# Redesigning a minibinder against a carboxymuconolactone decarboxylase family protein

Our target was a bacterial carboxymuconolactone decarboxylase family protein.

Target sequence: MPNKRYQQGLETMKQIHGGQAGENLINNLGEICPQITTLIIEWGFGKIMQNKVVDLKTRELAYIASLMTLGNALPQLQAHVEAALRIGATREEVIEIMTQTALCTGFPTAINAFIAVKPLLTKE

Starting binder: SRRRREAFEFFKRAADHVRAYADAHDPEDPRSDRLLDRNGHLFILLARGTPAALDELIAEGEDILRS

Computed backbone of the complex, before any changes:
């Protein structure tokens, strides 16, 4: 029986990353390491992301800065830029956060990050 | 390495213990909630991966398994 934290985690993933995000995580990782999969859903999304001291937009922008700085998490950076836009951050706000973060990462890391998310930040 | 593999096994065993406790009790009961946070902390230590972090993970994991 799925508990309330887990169900809240799935709903939060849907809100932030889209309707299949929880199912995709389970399908991709669930048999390989159910302990990590459950922890991401239940603890990460079901508990940690439920704290409201810092609003959701501000947190997603902070995640973007952090993931950009890592340099080896470009798929996750792309997902969180998409999430930020879904929850109401503007393209200009995301570009500004990445530009400010570039002061800390240096040129090569910042270039790689902007290239990775360029399609999400340009109009079509 | 061997230490990182040992730490990952403790993480998995602790995670299974925390799940079993939550299944037997109300998941929002304060002890279940604290165990969930402790499990999350083990994952952070595993990801940090320094010798000190892995030693802390193993000690904390052993304590979780005793609770």
């Amino acid at each position: 029986m799925p508990n309330k934290r887990y169900q809240q985690g799935l709903e939060t993933m849907k809100q932030i990353h889209g309707g299949q995000a929880g199912e995709n995580l389970i399908n991709n990782l669930g048999e390989i390491c159910p302990q990590i999969t459950t922890l991401i859903i239940e603890w990460g999304f079901g508990k940690i992301m439920q704290n409201k001291v810092v609003d959701l937009k501000t947190r997603e922008l902070a995640y973007i800065a952090s993931l950009m700085t890592l340099g080896n998490a470009l798929p996750q950076l792309q997902a969180h830029v998409e999430a930020a836009l879904r929850i109401g951050a503007t393209r200009e706000e995301v570009i500004e956060i990445m530009t400010q973060t570039a002061l800390c990462t240096g040129f090569p890391t910042a270039i790689n990050a902007f290239i990775a998310v360029k399609p999400l930040l340009t109009k079509e | 390495s061997r230490r990182r593999r040992e730490a990952f096994e403790f993480f998995k065993r602790a995670a299974d213990h925390v799940r079993a406790y939550a299944d037997a009790h109300d998941p929002e009961d304060p002890r279940s909630d604290r165990l969930l946070d402790r499990n999350g902390h083990l994952f952070i230590l595993l990801a940090r991966g320094t010798p000190a972090a892995l030693d802390e993970l193993i000690a904390e994991g052993e304590d979780i398994l005793r609770s």

All the structures and outcomes here were computed, and none was measured in an experiment.

## R19F

Let's begin in the binder's first helix, where Arg19 formed a salt bridge with the target's Glu42. R19F was expected to improve binding, and became the best design so far.

The ring lay against the target's Thr38, Leu39 and Glu42, and covering that partly nonpolar surface probably outweighed an exposed charge pair. Elsewhere, binder Asp23 gained a hydrogen bond to target Asn3 and binder Leu36 reached target Arg5, while binder Ile44 drew away from target Trp43.

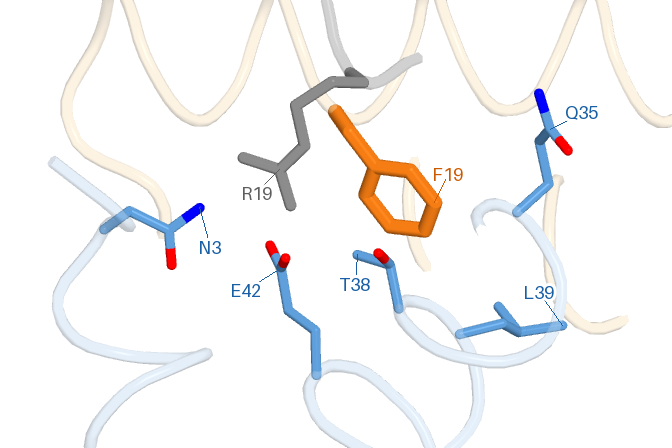
R19F near target Asn3, Gln35, Thr38, Leu39 and Glu42, with the old side chain gray, the new one orange and the target's residues blue. The close-ups each come from a single predicted structure, whose polar contacts are dashed; the text counts only contacts that most of the models share.

## G40S

In the binder's second helix, Gly40 just grazed the target's Leu39 and Trp43. From what the model said, G40S likely diminished binding severely.

No reliable bound arrangement emerged. Glycine lets a helix approach its partner closely, so even serine may have been too large here.

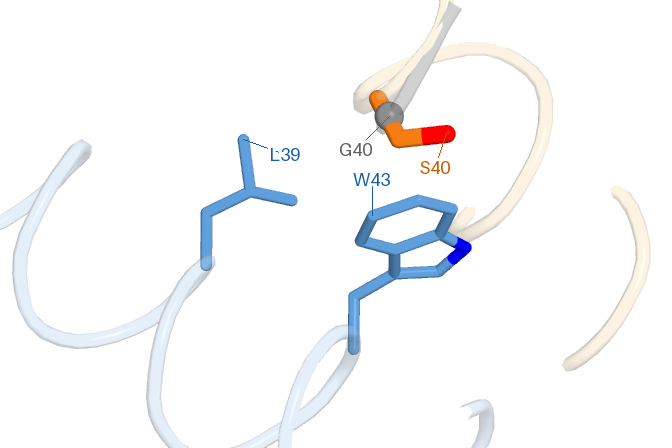
G40S beside target Leu39 and Trp43.

## H41R

Next door, binder His41 had no consistent contact with the target. The predicted effect of H41R on binding was about neutral. Arginine found no partner either, which presumably explained the indifference, and we kept histidine.

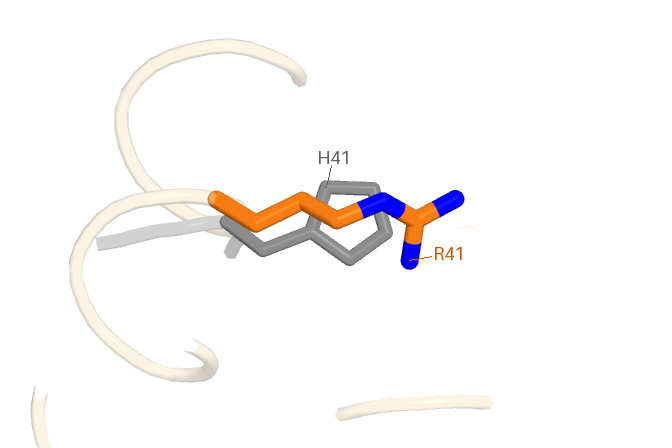
H41R, with no target residue close enough to be drawn.

## D26V

Asp26, in the binder's loop, only brushed the target's Lys4. D26V was a predicted step back from the best design so far.

Valine made no lasting contact, and binder Asp23 and Pro27 both lost hold of target Asn3. Aspartate may have helped shape the loop, a job that a branched, nonpolar residue could do less well.

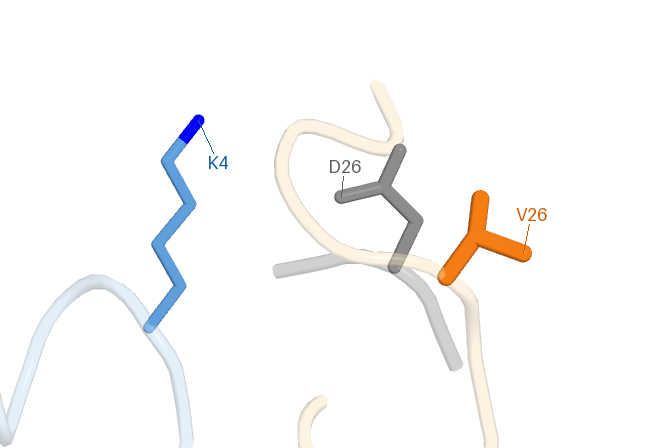
D26V near target Lys4.

## E28F

Further along that loop, Glu28 rested against the target's Lys4 and formed a salt bridge with it. E28F was expected to strengthen binding, and joined R19F in the best design so far.

Phenylalanine spread across the target's Lys4, Arg5 and Gln8. Remember that these polar side chains have hydrocarbon stems, which probably gave the ring a good resting surface.

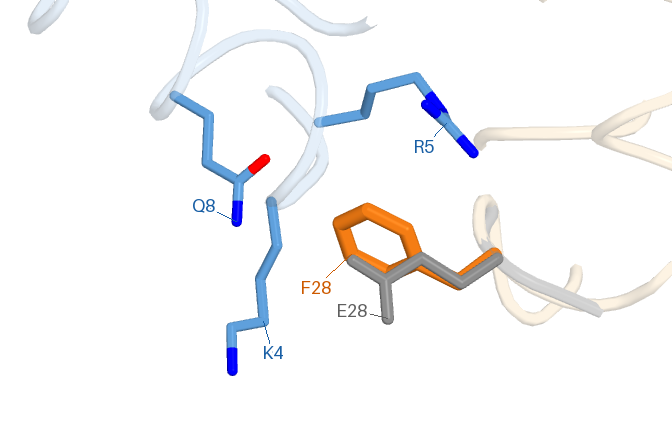
E28F with target Lys4, Arg5 and Gln8.

## H41R with Phe28 in place

Binder His41, still without a steady target partner, was again replaced by arginine. According to the model, this likely had little effect on binding. Arginine remained out of contact, and histidine stayed.

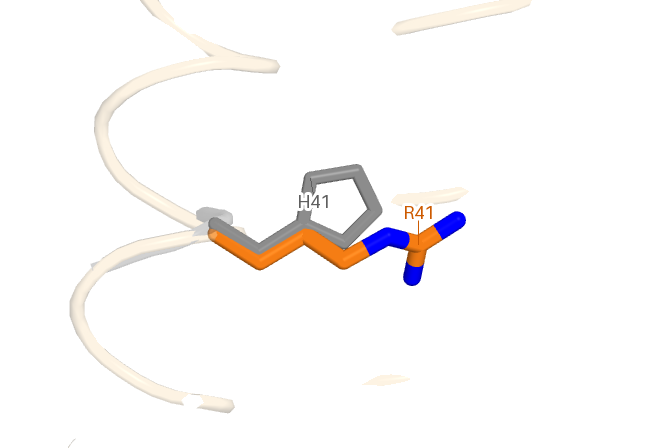
H41R, with no target residue near enough to show.

## A22I

Ala22, in the binder's first helix, lightly touched the target's Asn3 and Glu42. The computed effect of A22I on binding was roughly neutral, so it was not kept.

Isoleucine made the same glancing contacts, apparently gaining little from its bulk. Binder Asp23 also came near the like-charged target Glu42.

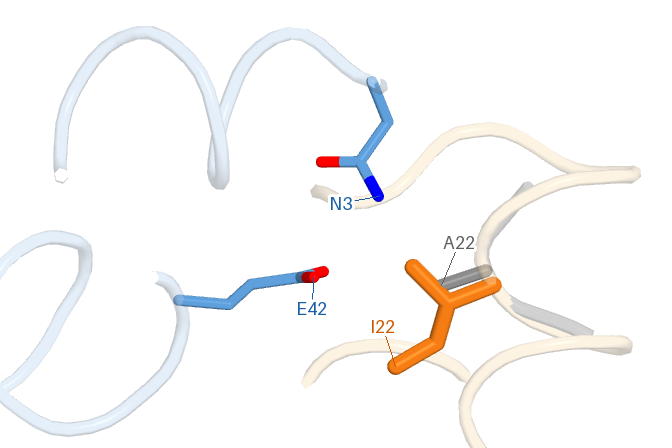
A22I near target Asn3 and Glu42.

## A15G, D33N and D37N

This variant combined A15G, D33N and D37N. Binder Ala15 had rested on target Gln35. In the binder's second helix, Asp33 formed salt bridges with target Arg5 and Lys47, while Asp37 paired with that lysine and hydrogen-bonded to target Trp43. Together, the replacements were a large predicted setback.

The model could not place the binder with confidence. Removing negative charge opposite a basic patch was a plausible cause, but glycine can also loosen a helix, and we could not separate the effects.

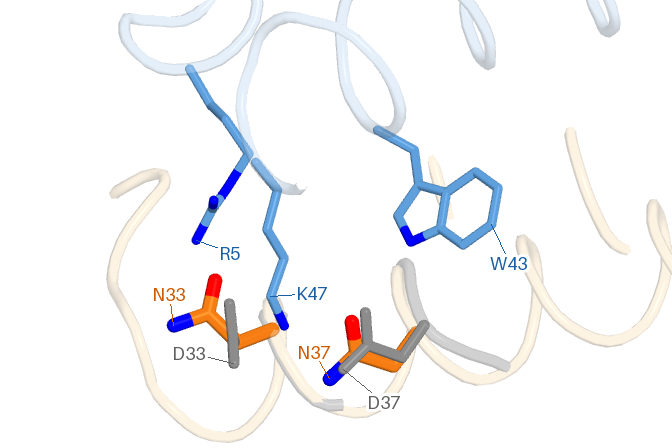
D37N and D33N laid onto the earlier design's pose, with target Arg5, Trp43 and Lys47.

## K12Y, D23E and L36I

Next came K12Y, D23E and L36I. Binder Lys12 had leaned on target Gln35, binder Asp23 hydrogen-bonded to target Asn3, and binder Leu36 nestled among target Arg5, Glu42, Trp43 and Lys47. The combination was expected to weaken binding greatly.

On the target, the tyrosine met Cys33 and Gln35, the glutamate bonded to Asn3 and its backbone, and the isoleucine retained only Glu42 and Trp43. Binder Phe8 lost target Cys33, while binder Asp33 gained a backbone hydrogen bond with target Lys47. Isoleucine's poorer reach may have mattered, though it was not tested alone.

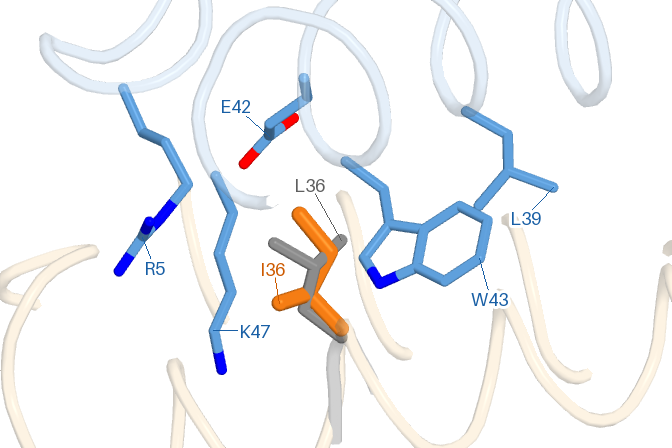
L36I among target Arg5, Leu39, Glu42, Trp43 and Lys47.

## F8Y, P27S and F43N

Now consider F8Y, P27S and F43N. Binder Phe8 had touched target Cys33, binder Pro27 sat against target Asn3, and binder Phe43 covered target Ile36 and Leu39. From what the model said, this variant likely bound far more weakly.

The tyrosine had no steady contact, and the asparagine kept only target Leu39. The serine stayed on target Asn3 and hydrogen-bonded to the backbone of target Arg5. Uncovering a hydrophobic patch probably contributed, although losing proline could also have loosened the loop.

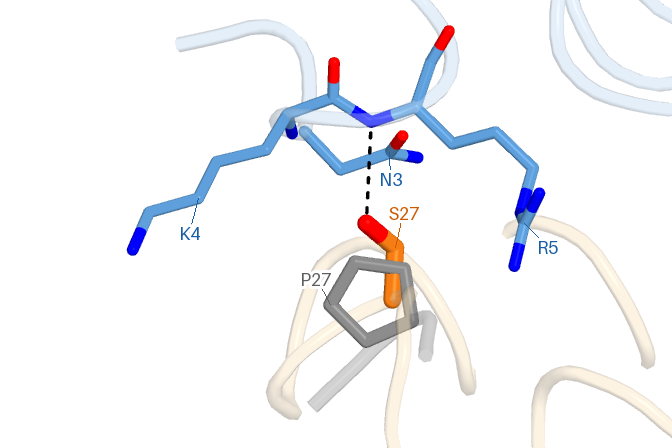
P27S with target Asn3, Lys4 and Arg5.

## E60D

Glu60, in the binder's third helix, made no regular contact with the target. The predicted effect of E60D on binding was essentially neutral. Aspartate kept the charge and likewise stayed clear of the target, and it was not adopted at this point.

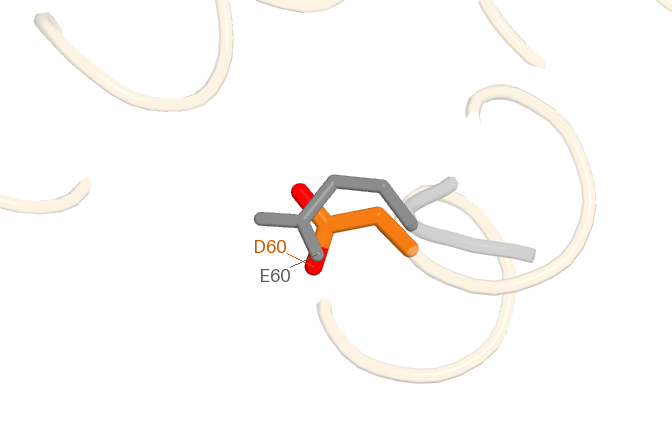
E60D, with no target residue within drawing range.

## F19Y

Back in the first helix, binder Phe19 lay over the target's Thr38, Leu39 and Glu42. F19Y was predicted to be about level with the best design so far, so phenylalanine stayed.

Tyrosine touched target Gln35 and Thr38 and hydrogen-bonded to the backbone of target Gln35 and Leu39. Those bonds may simply have offset the altered packing and the cost of taking a hydroxyl out of water.

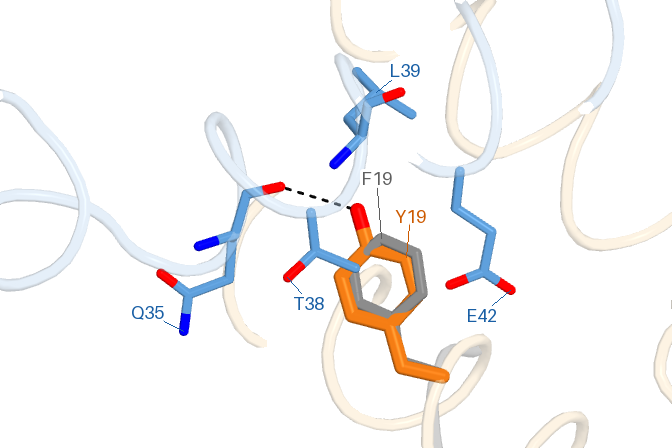
F19Y with target Gln35, Thr38, Leu39 and Glu42.

## F28Y

In the binder's loop, Phe28 spanned the target's Lys4, Arg5 and Gln8. F28Y was expected to leave binding much as it was, and was not retained.

Tyrosine stayed on target Lys4 and Arg5, trading the Gln8 contact for a hydrogen bond to the Arg5 backbone. Again, the ring seemed to be what counted.

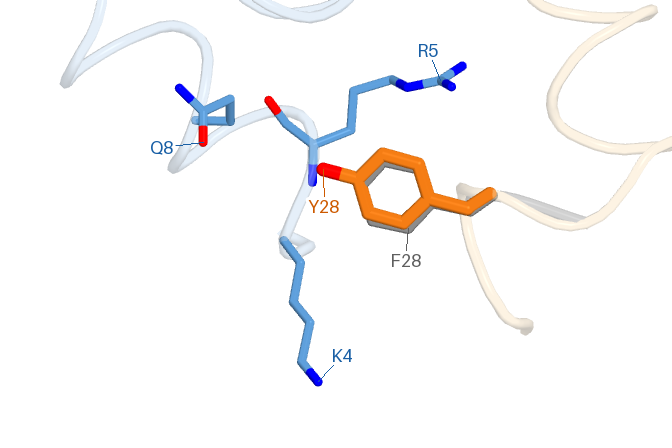
F28Y with target Lys4, Arg5 and Gln8.

## F8Y, F11W and D33N

Here F8Y, F11W and D33N came together. Binder Phe8 had contacted target Cys33, binder Phe11 covered target Gln35, Ile36 and Leu39, and binder Asp33 paired with target Arg5 and Lys47. By the model's account, the variant likely diminished binding sharply.

There was no trustworthy complex to inspect. Both F8Y and D33N had appeared in earlier setbacks, but always in company, so no single replacement could be blamed.

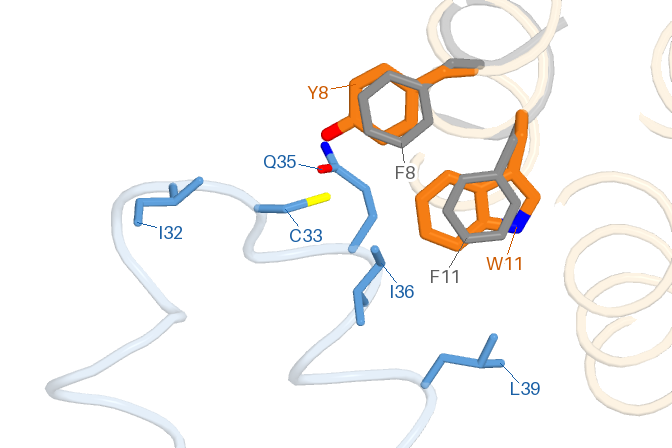
F11W and F8Y laid onto the earlier design's pose, with target Ile32, Cys33, Gln35, Ile36 and Leu39.

## D33W

This time binder Asp33, the salt-bridge partner of target Arg5 and Lys47, was replaced on its own. The predicted effect of D33W on binding was strongly detrimental.

Once more the binder had no dependable placement. Tryptophan added bulk as well as removing charge, but both variants with the similarly sized asparagine had also lost their footing. The charge therefore probably mattered.

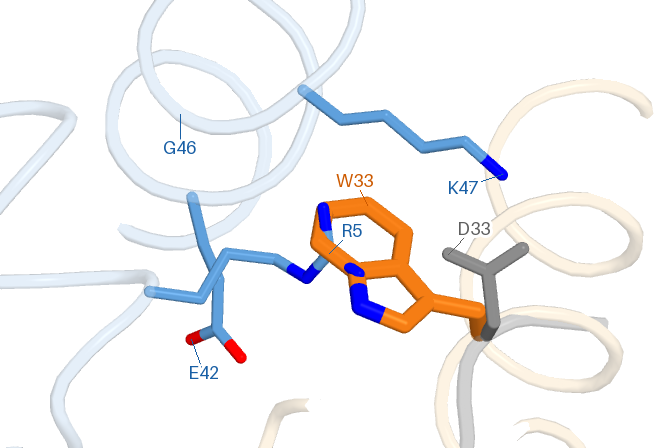
D33W laid onto the earlier design's pose, with target Arg5, Glu42, Gly46 and Lys47.

## F19S, A22G and N39L

We then had F19S, A22G and N39L. Binder Phe19 had covered target Thr38, Leu39 and Glu42, binder Ala22 skimmed target Asn3 and Glu42, and binder Asn39 touched target Leu39. The variant was predicted to fall far behind the best design so far.

The serine scarcely reached target Thr38, the glycine only grazed target Asn3, and the new leucine kept the contact with target Leu39. Losing the ring was a likely contributor, though the other replacements may have shared the blame.

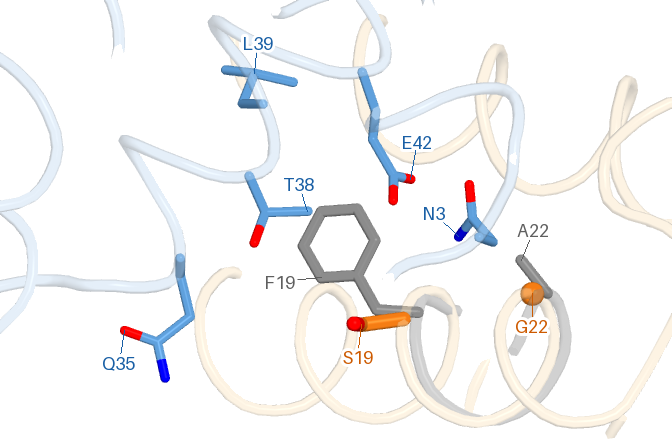
F19S and A22G near target Asn3, Gln35, Thr38, Leu39 and Glu42.

## I44M

Ile44, in the binder's second helix, was only just in reach of the target's Trp43. I44M was expected to leave binding about the same, and was not kept. Methionine did settle against that tryptophan, so the contacts did not explain the lack of gain.

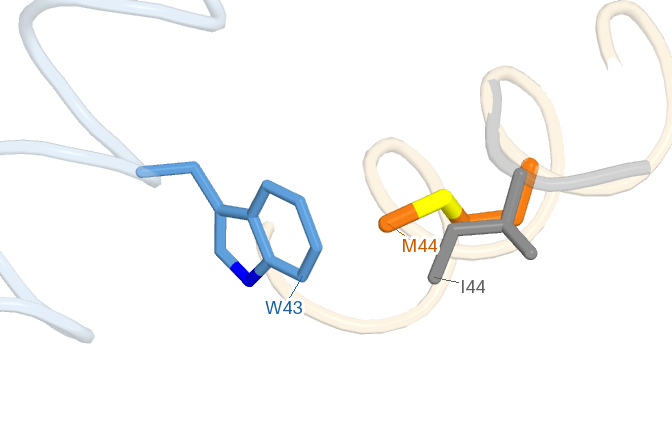
I44M beside target Trp43.

## F11W, N39A and E60D

This variant brought together F11W, N39A and E60D. Binder Phe11 had lain across target Gln35, Ile36 and Leu39, binder Asn39 touched target Leu39, and binder Glu60 had no steady partner. From what the model said, the combination likely enhanced binding, and it became the best design so far.

The tryptophan covered the same target residues, the alanine only brushed target Leu39, and the aspartate stayed out of contact. Binder Asp33 gained a backbone hydrogen bond with target Lys47, while binder Phe19 lost target Glu42. Since E60D alone had been neutral, the gain probably came from the other replacements. Perhaps alanine made room for the larger ring, but neither was tested alone.

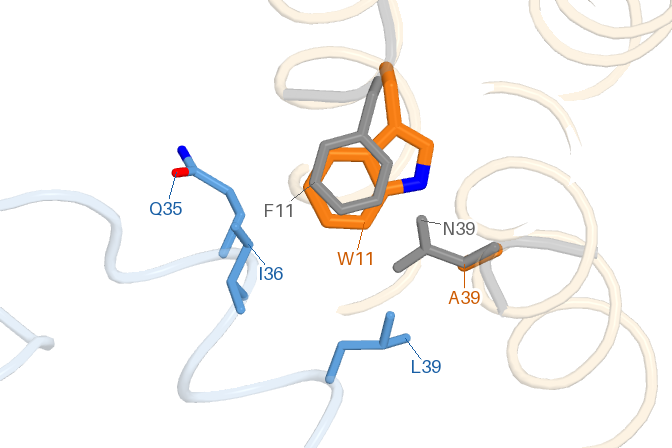
F11W and N39A with target Gln35, Ile36 and Leu39.

## The final design

The best design overall carried F11W, R19F, E28F, N39A and E60D. It was predicted to bind far better than the start, with a confidently modelled interface.

Final binder: SRRRREAFEFWKRAADHVFAYADAHDPFDPRSDRLLDRAGHLFILLARGTPAALDELIADGEDILRS

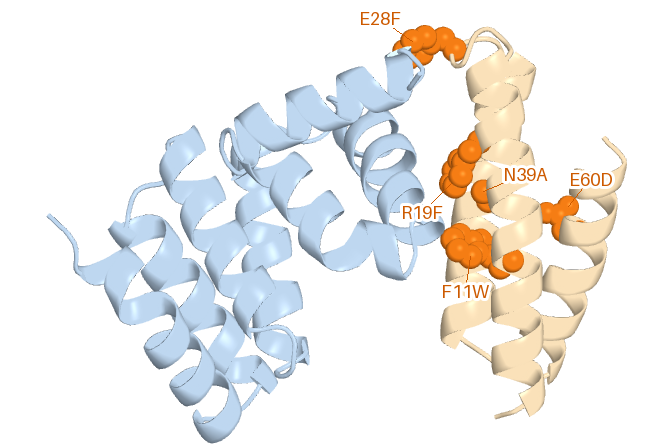
The final complex, with the target pale blue, the binder pale orange and the side chains that differ from the start as orange spheres.

## What this target wants from a binder

So what did the predictions favor? First, aromatic cover for the target's stretch from Cys33 to Leu39, supplied by binder Phe8, Trp11, Phe19 and Phe43, with Trp11 accompanied by a small Ala39. They also favored a ring at binder position 28, against target Lys4 and Arg5. Phenylalanine and tyrosine served about equally at positions 19 and 28.

Second, they favored keeping negative charge opposite target Arg5 and Lys47, most clearly at binder Asp33 and probably at Asp37, with binder Leu36 packed alongside. Binder Asp16 and Asp23 supplied hydrogen bonds to target Gln35 and Asn3, respectively, though their individual worth was not established.

The predictions argued against enlarging binder Gly40, putting valine in place of binder Asp26, or giving up the charge of binder Asp33. Variants that swapped interface rings for small polar residues also fared poorly, while the replacements tried alone at binder positions 22, 41, 44 and 60 offered little.